# Reading a minibinder interface on a DUF3224 protein

The starting design is a helical minibinder of 66 residues that sits against the strands and adjoining loops of its target, a DUF3224 domain-containing protein from Alteromonadales. All structures and binding effects described here are computed predictions, with no experimental measurements behind them.

Target sequence: MTLEGMFSITDWQETTEKTFEQGSKLNTAKVSQHYSGELTGTSEVFYHMHYSAAGDATFSGFEYINGVIDNQACRLVISHTGTFQQGVASSHFTIIECDTIKALEGQTGYFTSAEGGKADYVIGE

Starting design: QLNFPPNASPMKMYFLMSDSMRILVLALKKKAAGDESANATIAKFSDDEIREGQRLADLVLRAERQ

Predicted complex (target, then binder):
Amino acid sequence: MTLEGMFSITDWQETTEKTFEQGSKLNTAKVSQHYSGELTGTSEVFYHMHYSAAGDATFSGFEYINGVIDNQACRLVISHTGTFQQGVASSHFTIIECDTIKALEGQTGYFTSAEGGKADYVIGE
Amino acid sequence: QLNFPPNASPMKMYFLMSDSMRILVLALKKKAAGDESANATIAKFSDDEIREGQRLADLVLRAERQ
């Protein structure tokens, strides 16, 4: 079972937690998103981020999605591991909880940023 | 025209750019760091695009240093 679509950013709050003399830093972010496609709904994701001195980054975090799949309401918790390189954000993720569709638990997916504050996602294979 | 507050996230800025503007901004940053190979990429854009790209590149560099 594969679910595809897009999400868009609706809010982005990011904080620098620590800076290093060489120019790298550790940040946290709380990002709000709107999902469309085969998963519809809203989410919040909490990222921990390391920016290199060059401005590229790695991040990890957890996302909570309040959504609908095939007219069935679902609440998902997703674990992300991602990179931000050359202006492109991407993540490989795992669904760690789903309250209604248990077959989704353990499924993996990915997203890649697109233009205009949107990203393409794929869940499952 | 994209506008960002002084403390905006570099990741947010790039996420909101168009693909063409992102390519230009990255090339302008490379040129500012002394990489002259970026000139070939920059030459593909109009003067108006380069002006906007430079404004955004300056904002990104400032945000990266904060």
């Amino acid at each position: 079972m594969t679910l595809e679509g897009m999400f868009s950013i609706t809010d982005w709050q990011e904080t620098t937690e620590k800076t290093f003399e060489q120019g790298s830093k550790l940040n946290t972010a709380k990002v709000s998103q709107h999902y469309s496609g085969e998963l519809t709904g809203t989410s919040e994701v909490f990222y921990h981020m390391h920016y290199s001195a060059a401005g590229d980054a790695t991040f990890s975090g957890f996302e909570y999605i309040n959504g609908v799949i095939d007219n069935q309401a679902c609440r998902l918790v997703i674990s992300h591991t991602g990179t931000f390189q050359q202006g492109v954000a991407s993540s490989h993720f795992t669904i760690i909880e789903c309250d209604t569709i248990k077959a989704l638990e353990g499924q993996t997916g990915y997203f890649t940023s697109a233009e205009g504050g949107k990203a393409d996602y794929v869940i499952g294979e | 025209q994209l506008n960002f507050p002084p403390n905006a996230s570099p990741m947010k800025m790039y996420f909101l750019m168009s693909d063409s503007m992102r390519i230009l901004v990255l090339a302008l940053k490379k040129k500012a760091a002394g990489d002259e190979s970026a000139n070939a990429t920059i030459a593909k854009f109009s003067d108006d695009e380069i002006r906007e790209g430079q404004r955004l590149a300056d904002l990104v560099l400032r945000a990266e240093r904060q």

The binder's first helix lays M11 and F15 on a largely nonpolar surface around target W12. Just before that helix, binder S9 hydrogen-bonds to target E14 and Y51. The second helix meets target Q86, G87 and E115, and the fourth reaches target K25 and G55. This design is the first running best, and each candidate is built on the running best of the moment.

## 1. M to F at position 11

There is reason to expect that M to F at position 11 makes binding to the target weaker. Binder M11, in the first helix, nestles among target W12, M49, Y51, F59 and F84, whereas the F variant cannot be placed with confidence. A rigid ring probably fits this pocket less well than flexible methionine. M11 stays.

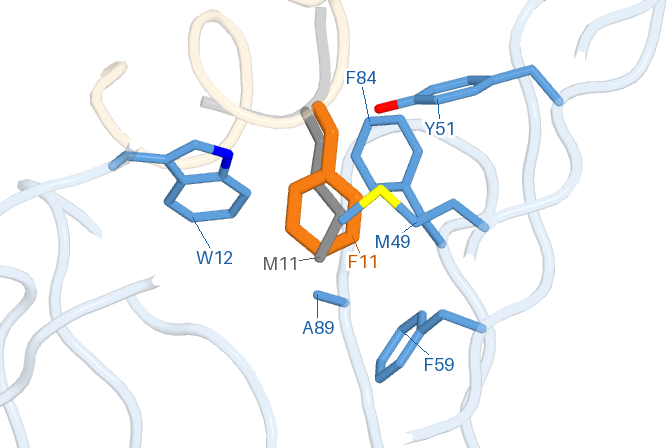
M to F at position 11, with the old side chain gray, the new one orange, and target residues including W12, M49, Y51 and F59 blue. Throughout, dashed lines are the polar contacts of just the one model drawn; the text follows the consensus of the predictions, so the two can differ.

## 2. M to R at position 11

What M to R at position 11 does, basically, is reduce predicted binding sharply. No reliable pose remains. The likely cost is burying a charge among the target's aromatic and sulfur-containing side chains, with little to replace the surrounding water. The mutation is dropped.

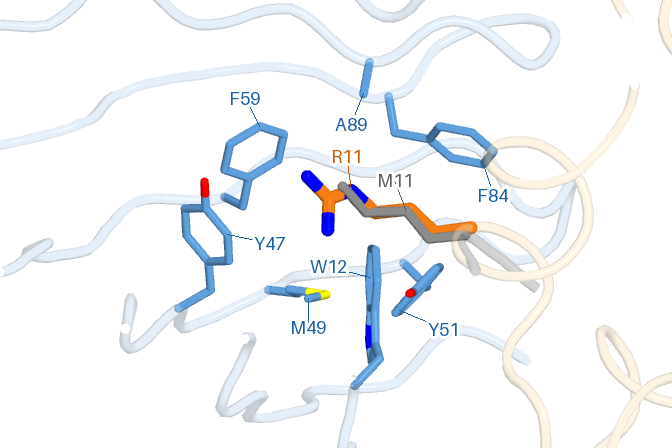
M to R at position 11, with target W12, Y47, M49, Y51, F59 and F84.

## 3. S to I at position 9

Summary for S to I at position 9: a predicted setback. Binder S9 lies in a loop, resting on target E14 and hydrogen-bonding to both E14 and Y51. Isoleucine has no hydroxyl and adds branched bulk, which may crowd the entry to the first helix, although the variant's pose is uncertain. S9 is kept.

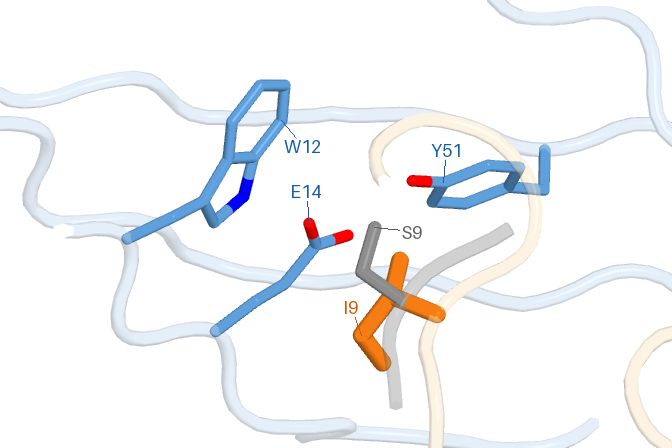
S to I at position 9, with target W12, E14 and Y51.

## 4. K to R at position 29

The variant with K to R at position 29, set against the running best, is predicted to be an equivalent binder. Either side chain only grazes target A54 from the second helix, so this exchange of positive charges apparently has little to act on. The running best is unchanged.

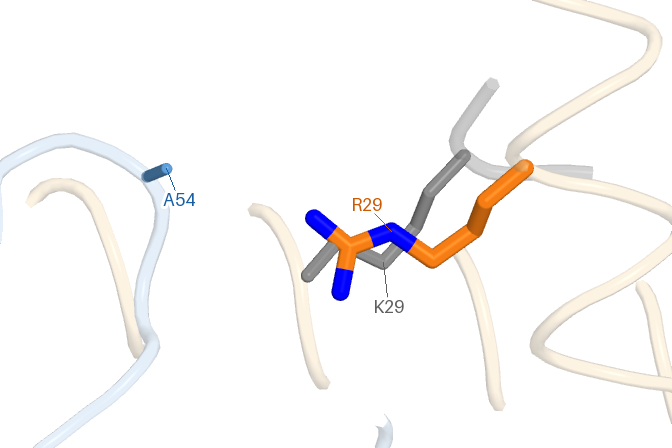
K to R at position 29, with target A54.

## 5. F to D at position 15

There is reason to expect that F to D at position 15 makes binding much weaker. Binder F15, in the first helix, lies against target I9, W12, A89, S113, G117 and K118, and its backbone hydrogen-bonds to that of G117. The variant has no dependable placement. Short, charged aspartate presumably cannot cover the surface that the ring buries. F15 stays.

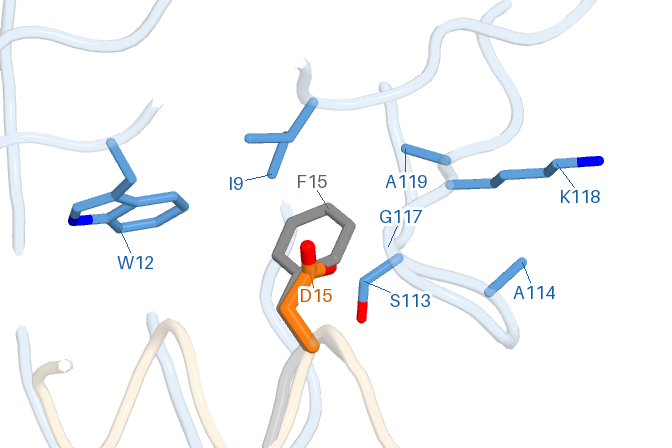
F to D at position 15, with target I9, W12, S113, G117 and K118.

## 6. D to P at position 19

What D to P at position 19 does, basically, is leave predicted binding as it was. Binder D19, in the second helix, touches target E115 and makes a backbone hydrogen bond with it, but also brings two negative charges together. Proline keeps the touch and loses both the repulsion and the bond, while binder R22 gains a hydrogen bond to the backbone of target A114. These effects may cancel, and D19 is retained.

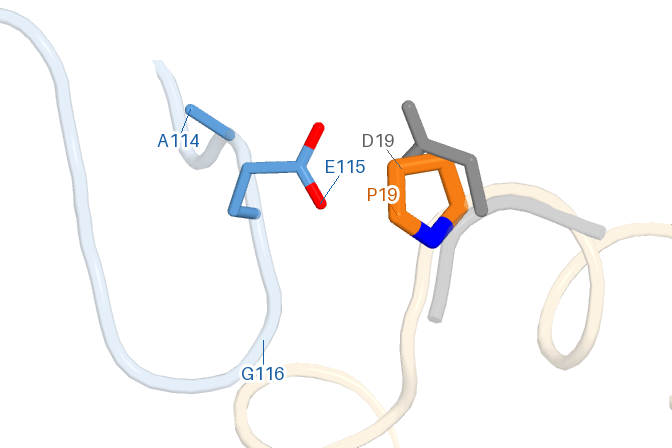
D to P at position 19, with target A114, E115 and G116.

## 7. Positions 16, 17 and 66

Summary for L to Y at position 16, M to R at position 17 and Q to D at position 66: a large predicted setback. The original contacts are all faint: binder L16 in the first helix with target G116 and G117, M17 in the following loop with target E115 and G116, and terminal Q66 with target T16 and K25. They do not explain so large a loss, and the variant offers no trustworthy pose. None of the mutations is kept.

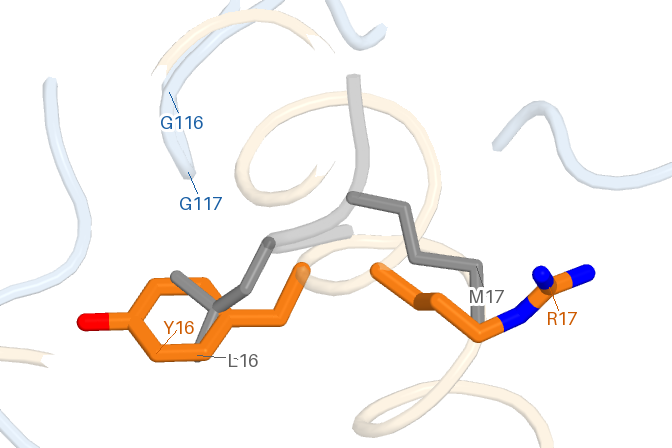
L to Y at position 16 and M to R at position 17, with target G116 and G117.

## 8. Positions 9, 16 and 29

The variant with S to A at position 9, L to T at position 16 and K to M at position 29, set against the running best, is predicted to be a far weaker binder. How it sits is unresolved. Alanine removes the hydroxyl beside target E14 and Y51, and threonine is a poorer helix former than leucine, while position 29 starts with only a marginal contact. The loss cannot be assigned to one mutation, and all are discarded.

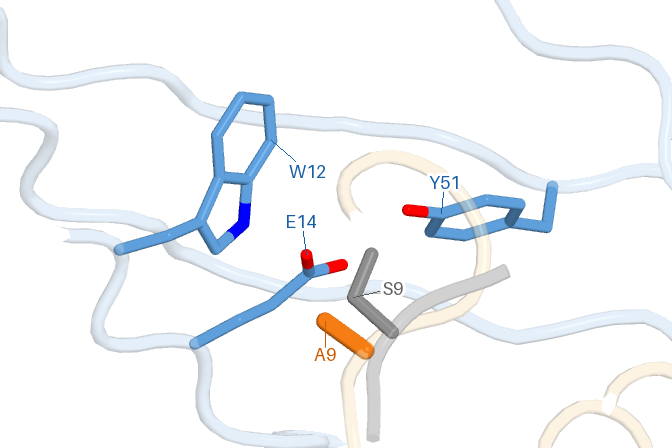
S to A at position 9, with target W12, E14 and Y51.

## 9. M to W at position 11

There is reason to expect that M to W at position 11 weakens binding. Methionine's packing among target W12, M49, Y51, F59 and F84 gives way to an uncertain pose. With F and W both unfavorable and R more so, the pocket seems to select for shape as well as nonpolar character. M11 stays.

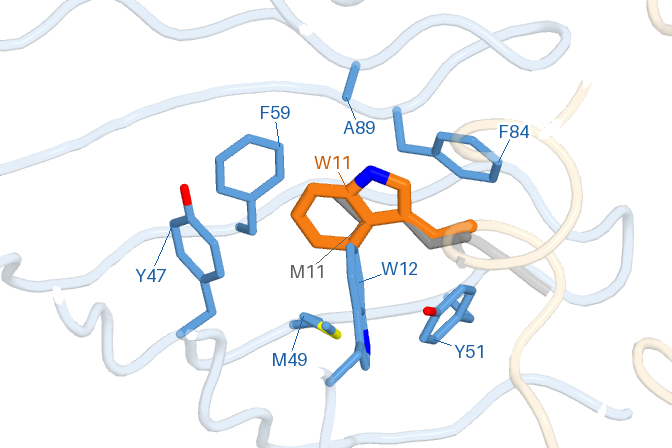
M to W at position 11, with target W12, M49, Y51, F59 and F84.

## 10. S to R at position 9

What S to R at position 9 does, basically, is cut predicted binding severely. Arginine could in principle pair with target E14, one of serine's hydrogen-bond partners, but no convincing arrangement emerges. Taken with isoleucine, this suggests that the loop has little room for a larger side chain. The candidate is set aside.

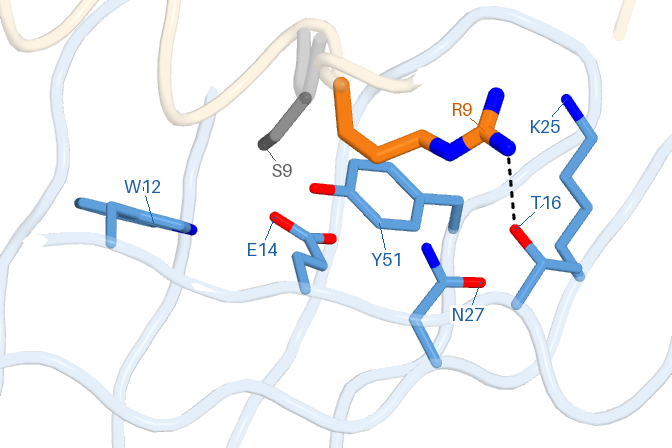
S to R at position 9, with target W12, E14, K25 and Y51.

## 11. K to S at position 30

Summary for K to S at position 30: a neutral change in predicted binding. Binder K30, in the second helix, brushes target Q86, and serine makes no lasting contact. Elsewhere, binder K12 gains a hydrogen bond to the backbone of target W12, with no evident net benefit. K30 remains.

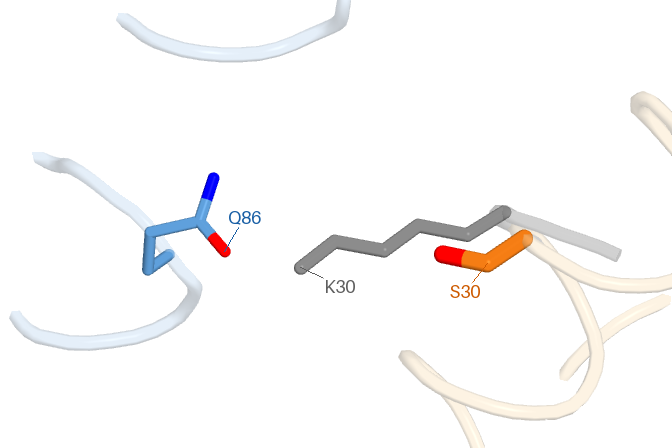
K to S at position 30, with target Q86.

## 12. Positions 16, 22 and 26

The variant with L to A at position 16, R to Y at position 22 and L to A at position 26 is expected to be a weaker binder than the running best. In the second helix, binder R22 rests on target G87 and hydrogen-bonds to the backbone of Q86, while binder L26 leans on that same Q86. Loosening this hold on the target loop is a plausible cause, but the new pose is unreliable and position 16 changes too. Nothing is carried forward.

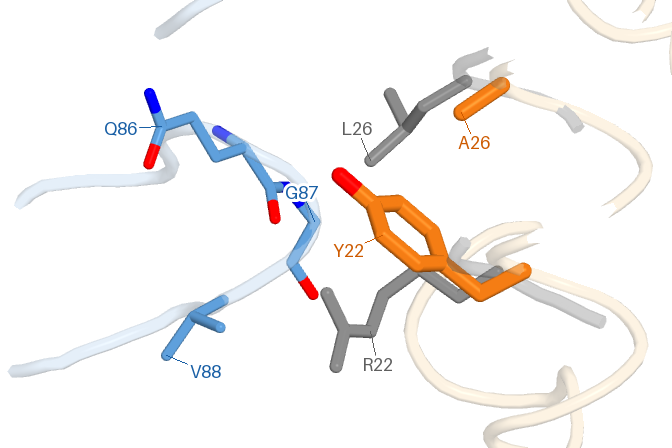
R to Y at position 22 and L to A at position 26, with target Q86, G87 and V88.

## 13. Positions 9, 12 and 41

There is reason to expect that S to G at position 9, K to Q at position 12 and T to I at position 41 together make binding much stronger. Binder G9 gives up serine's hydrogen bonds and only skims target E14 and Y51. In the first helix, Q12 rests on target W12 as lysine does. Position 41, in the third helix, has no steady contact before or after. Binder F15 also gains packing against target F7.

Glycine's small size and backbone freedom might let the first helix settle better, but no mutation is isolated here. The serine hydrogen bonds are at least dispensable in this combination. This candidate becomes the running best, with all three mutations.

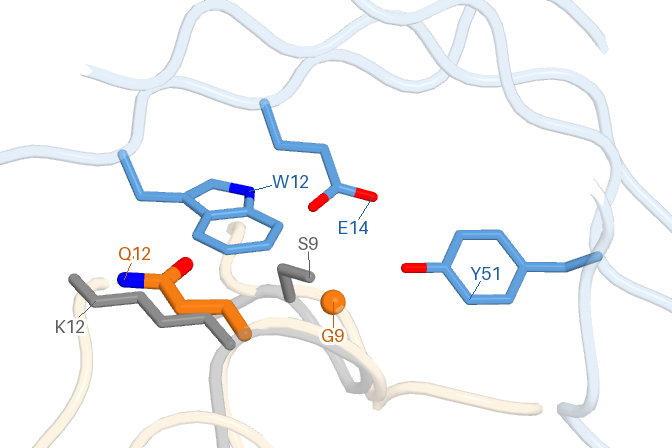
S to G at position 9 and K to Q at position 12, with target W12, E14 and Y51.

## 14. L to Q at position 16

What L to Q at position 16 does, basically, is boost predicted binding. Glutamine keeps leucine's light contacts with target G116 and G117 and adds another with I9. Such faint contacts explain little, though a polar, helix-compatible side chain may suit the interface rim. Q16 joins the running best.

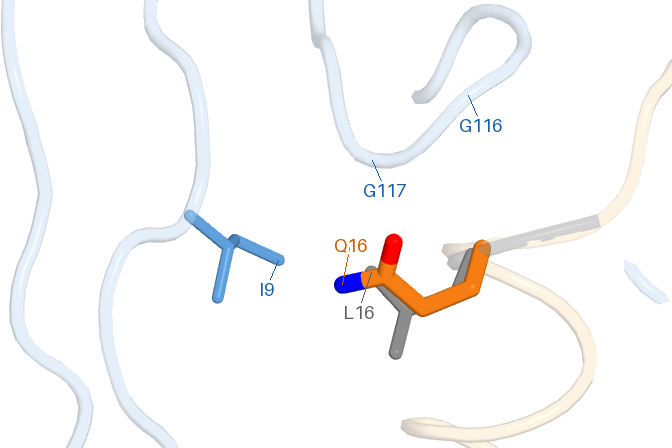
L to Q at position 16, with target I9, G116 and G117.

## 15. I to R at position 50

Summary for I to R at position 50: a neutral change, as computed. Neither side chain at this fourth-helix position stays in contact with the target, which probably explains why the added charge matters so little. I50 is kept.

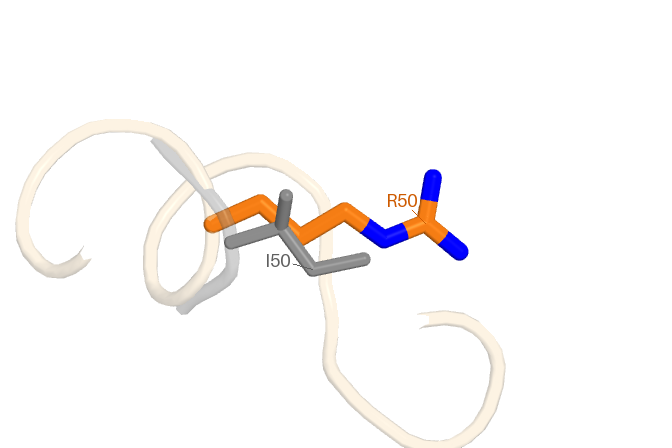
I to R at position 50, with no target residue close enough to be drawn.

## 16. Positions 18, 22 and 66

The variant with S to T at position 18, R to W at position 22 and Q to M at position 66, set against the running best, is modelled as a far weaker binder. Beforehand, binder R22 lies on target G87, loop residue S18 grazes target E115, and Q66 grazes target T19 and K25. Afterwards the binder has no well-defined placement. Both candidates that replace R22 with an aromatic residue lose ground, which casts suspicion on that exchange without isolating it. The running best stands.

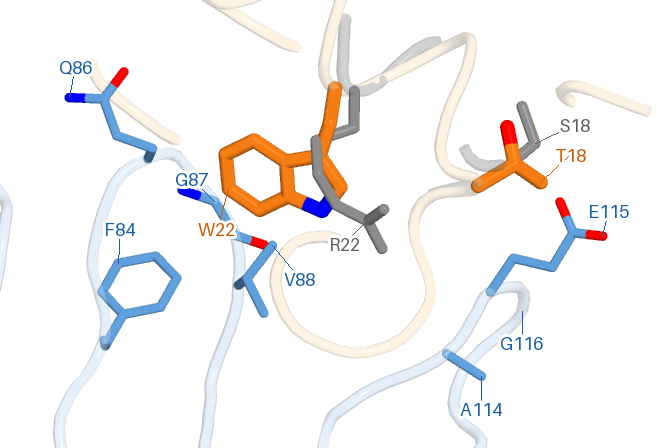
R to W at position 22 and S to T at position 18, laid onto the earlier design's pose, with target F84, Q86, G87 and E115.

## 17. F to W at position 15

There is reason to expect that F to W at position 15 makes binding to the target stronger. Tryptophan preserves the packing against target I9, W12, A89, S113, G117 and K118, and relative to the running best it trades A119 for F7 and F111. The backbone hydrogen bond with target G117 persists, joined by another with G116 and by a hydrogen bond to the backbone of K118.

The larger ring probably fills this site more completely, and its NH offers a donor that phenylalanine lacks. W15 enters the running best.

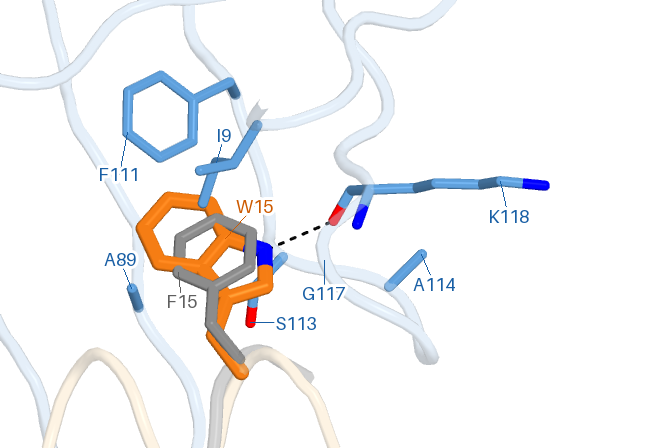
F to W at position 15, with target I9, A89, F111, S113, G117 and K118.

## 18. P to V at position 10

What P to V at position 10 does, basically, is leave expected binding as it was. Binder P10 begins the first helix against target Y51. Valine touches both Y51 and F84, and binder R22 recovers its hydrogen bond to the backbone of target Q86. Extra contacts evidently need not improve a prediction. P10 stays.

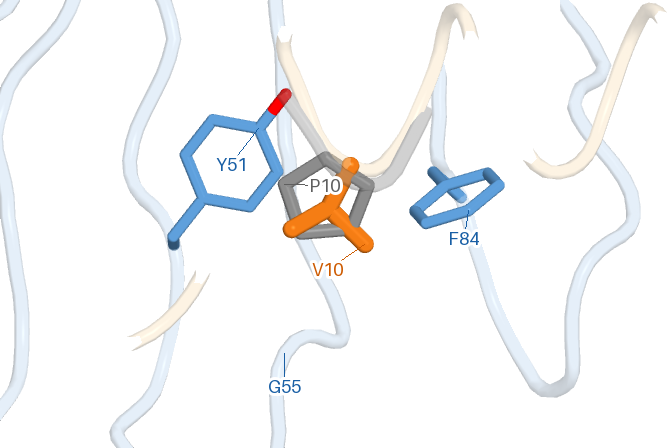
P to V at position 10, with target Y51, G55 and F84.

## 19. I to R at position 50

Summary for I to R at position 50, now alongside W15: a predicted neutral change. As in candidate 15, neither residue engages the target steadily, and the mutation is not adopted.

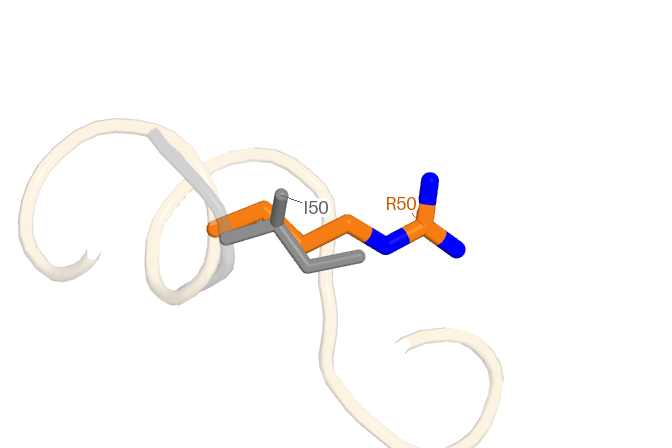
I to R at position 50, with no target residue near enough to show.

## The resulting design

The overall best is candidate 17, which is predicted to bind far better than the starting design and has a confidently modelled interface. It carries G9, Q12, W15, Q16 and I41.

Final design: QLNFPPNAGPMQMYWQMSDSMRILVLALKKKAAGDESANAIIAKFSDDEIREGQRLADLVLRAERQ

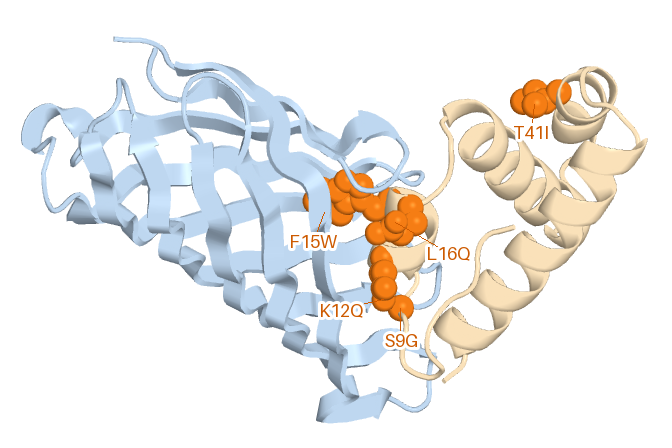
The whole final complex, with the target pale blue, the binder pale orange, and side chains that differ from the start as orange spheres.

## What this target wants from a binder

The predictions favor two anchors on the binder's first helix. Position 11 does best with flexible, nonpolar methionine among target W12, M49, Y51, F59 and F84, ahead of either aromatic replacement. Position 15 favors a large aromatic, especially tryptophan, which reaches target F7 and F111 and hydrogen-bonds to the target backbone from G116 to K118.

Around these anchors, the predictions favor glutamine at binder position 16, and G9, Q12 and I41 as a set. They also support retaining binder R22 and L26 against target G87 and Q86, though that evidence comes from combined mutations. The single mutations tried at binder positions 10, 19, 29, 30 and 50 make little difference.

The changes to avoid, by these predictions, are a charged residue at either anchor, an aromatic ring at position 11, a bulky side chain at position 9 and, more tentatively, an aromatic residue at position 22.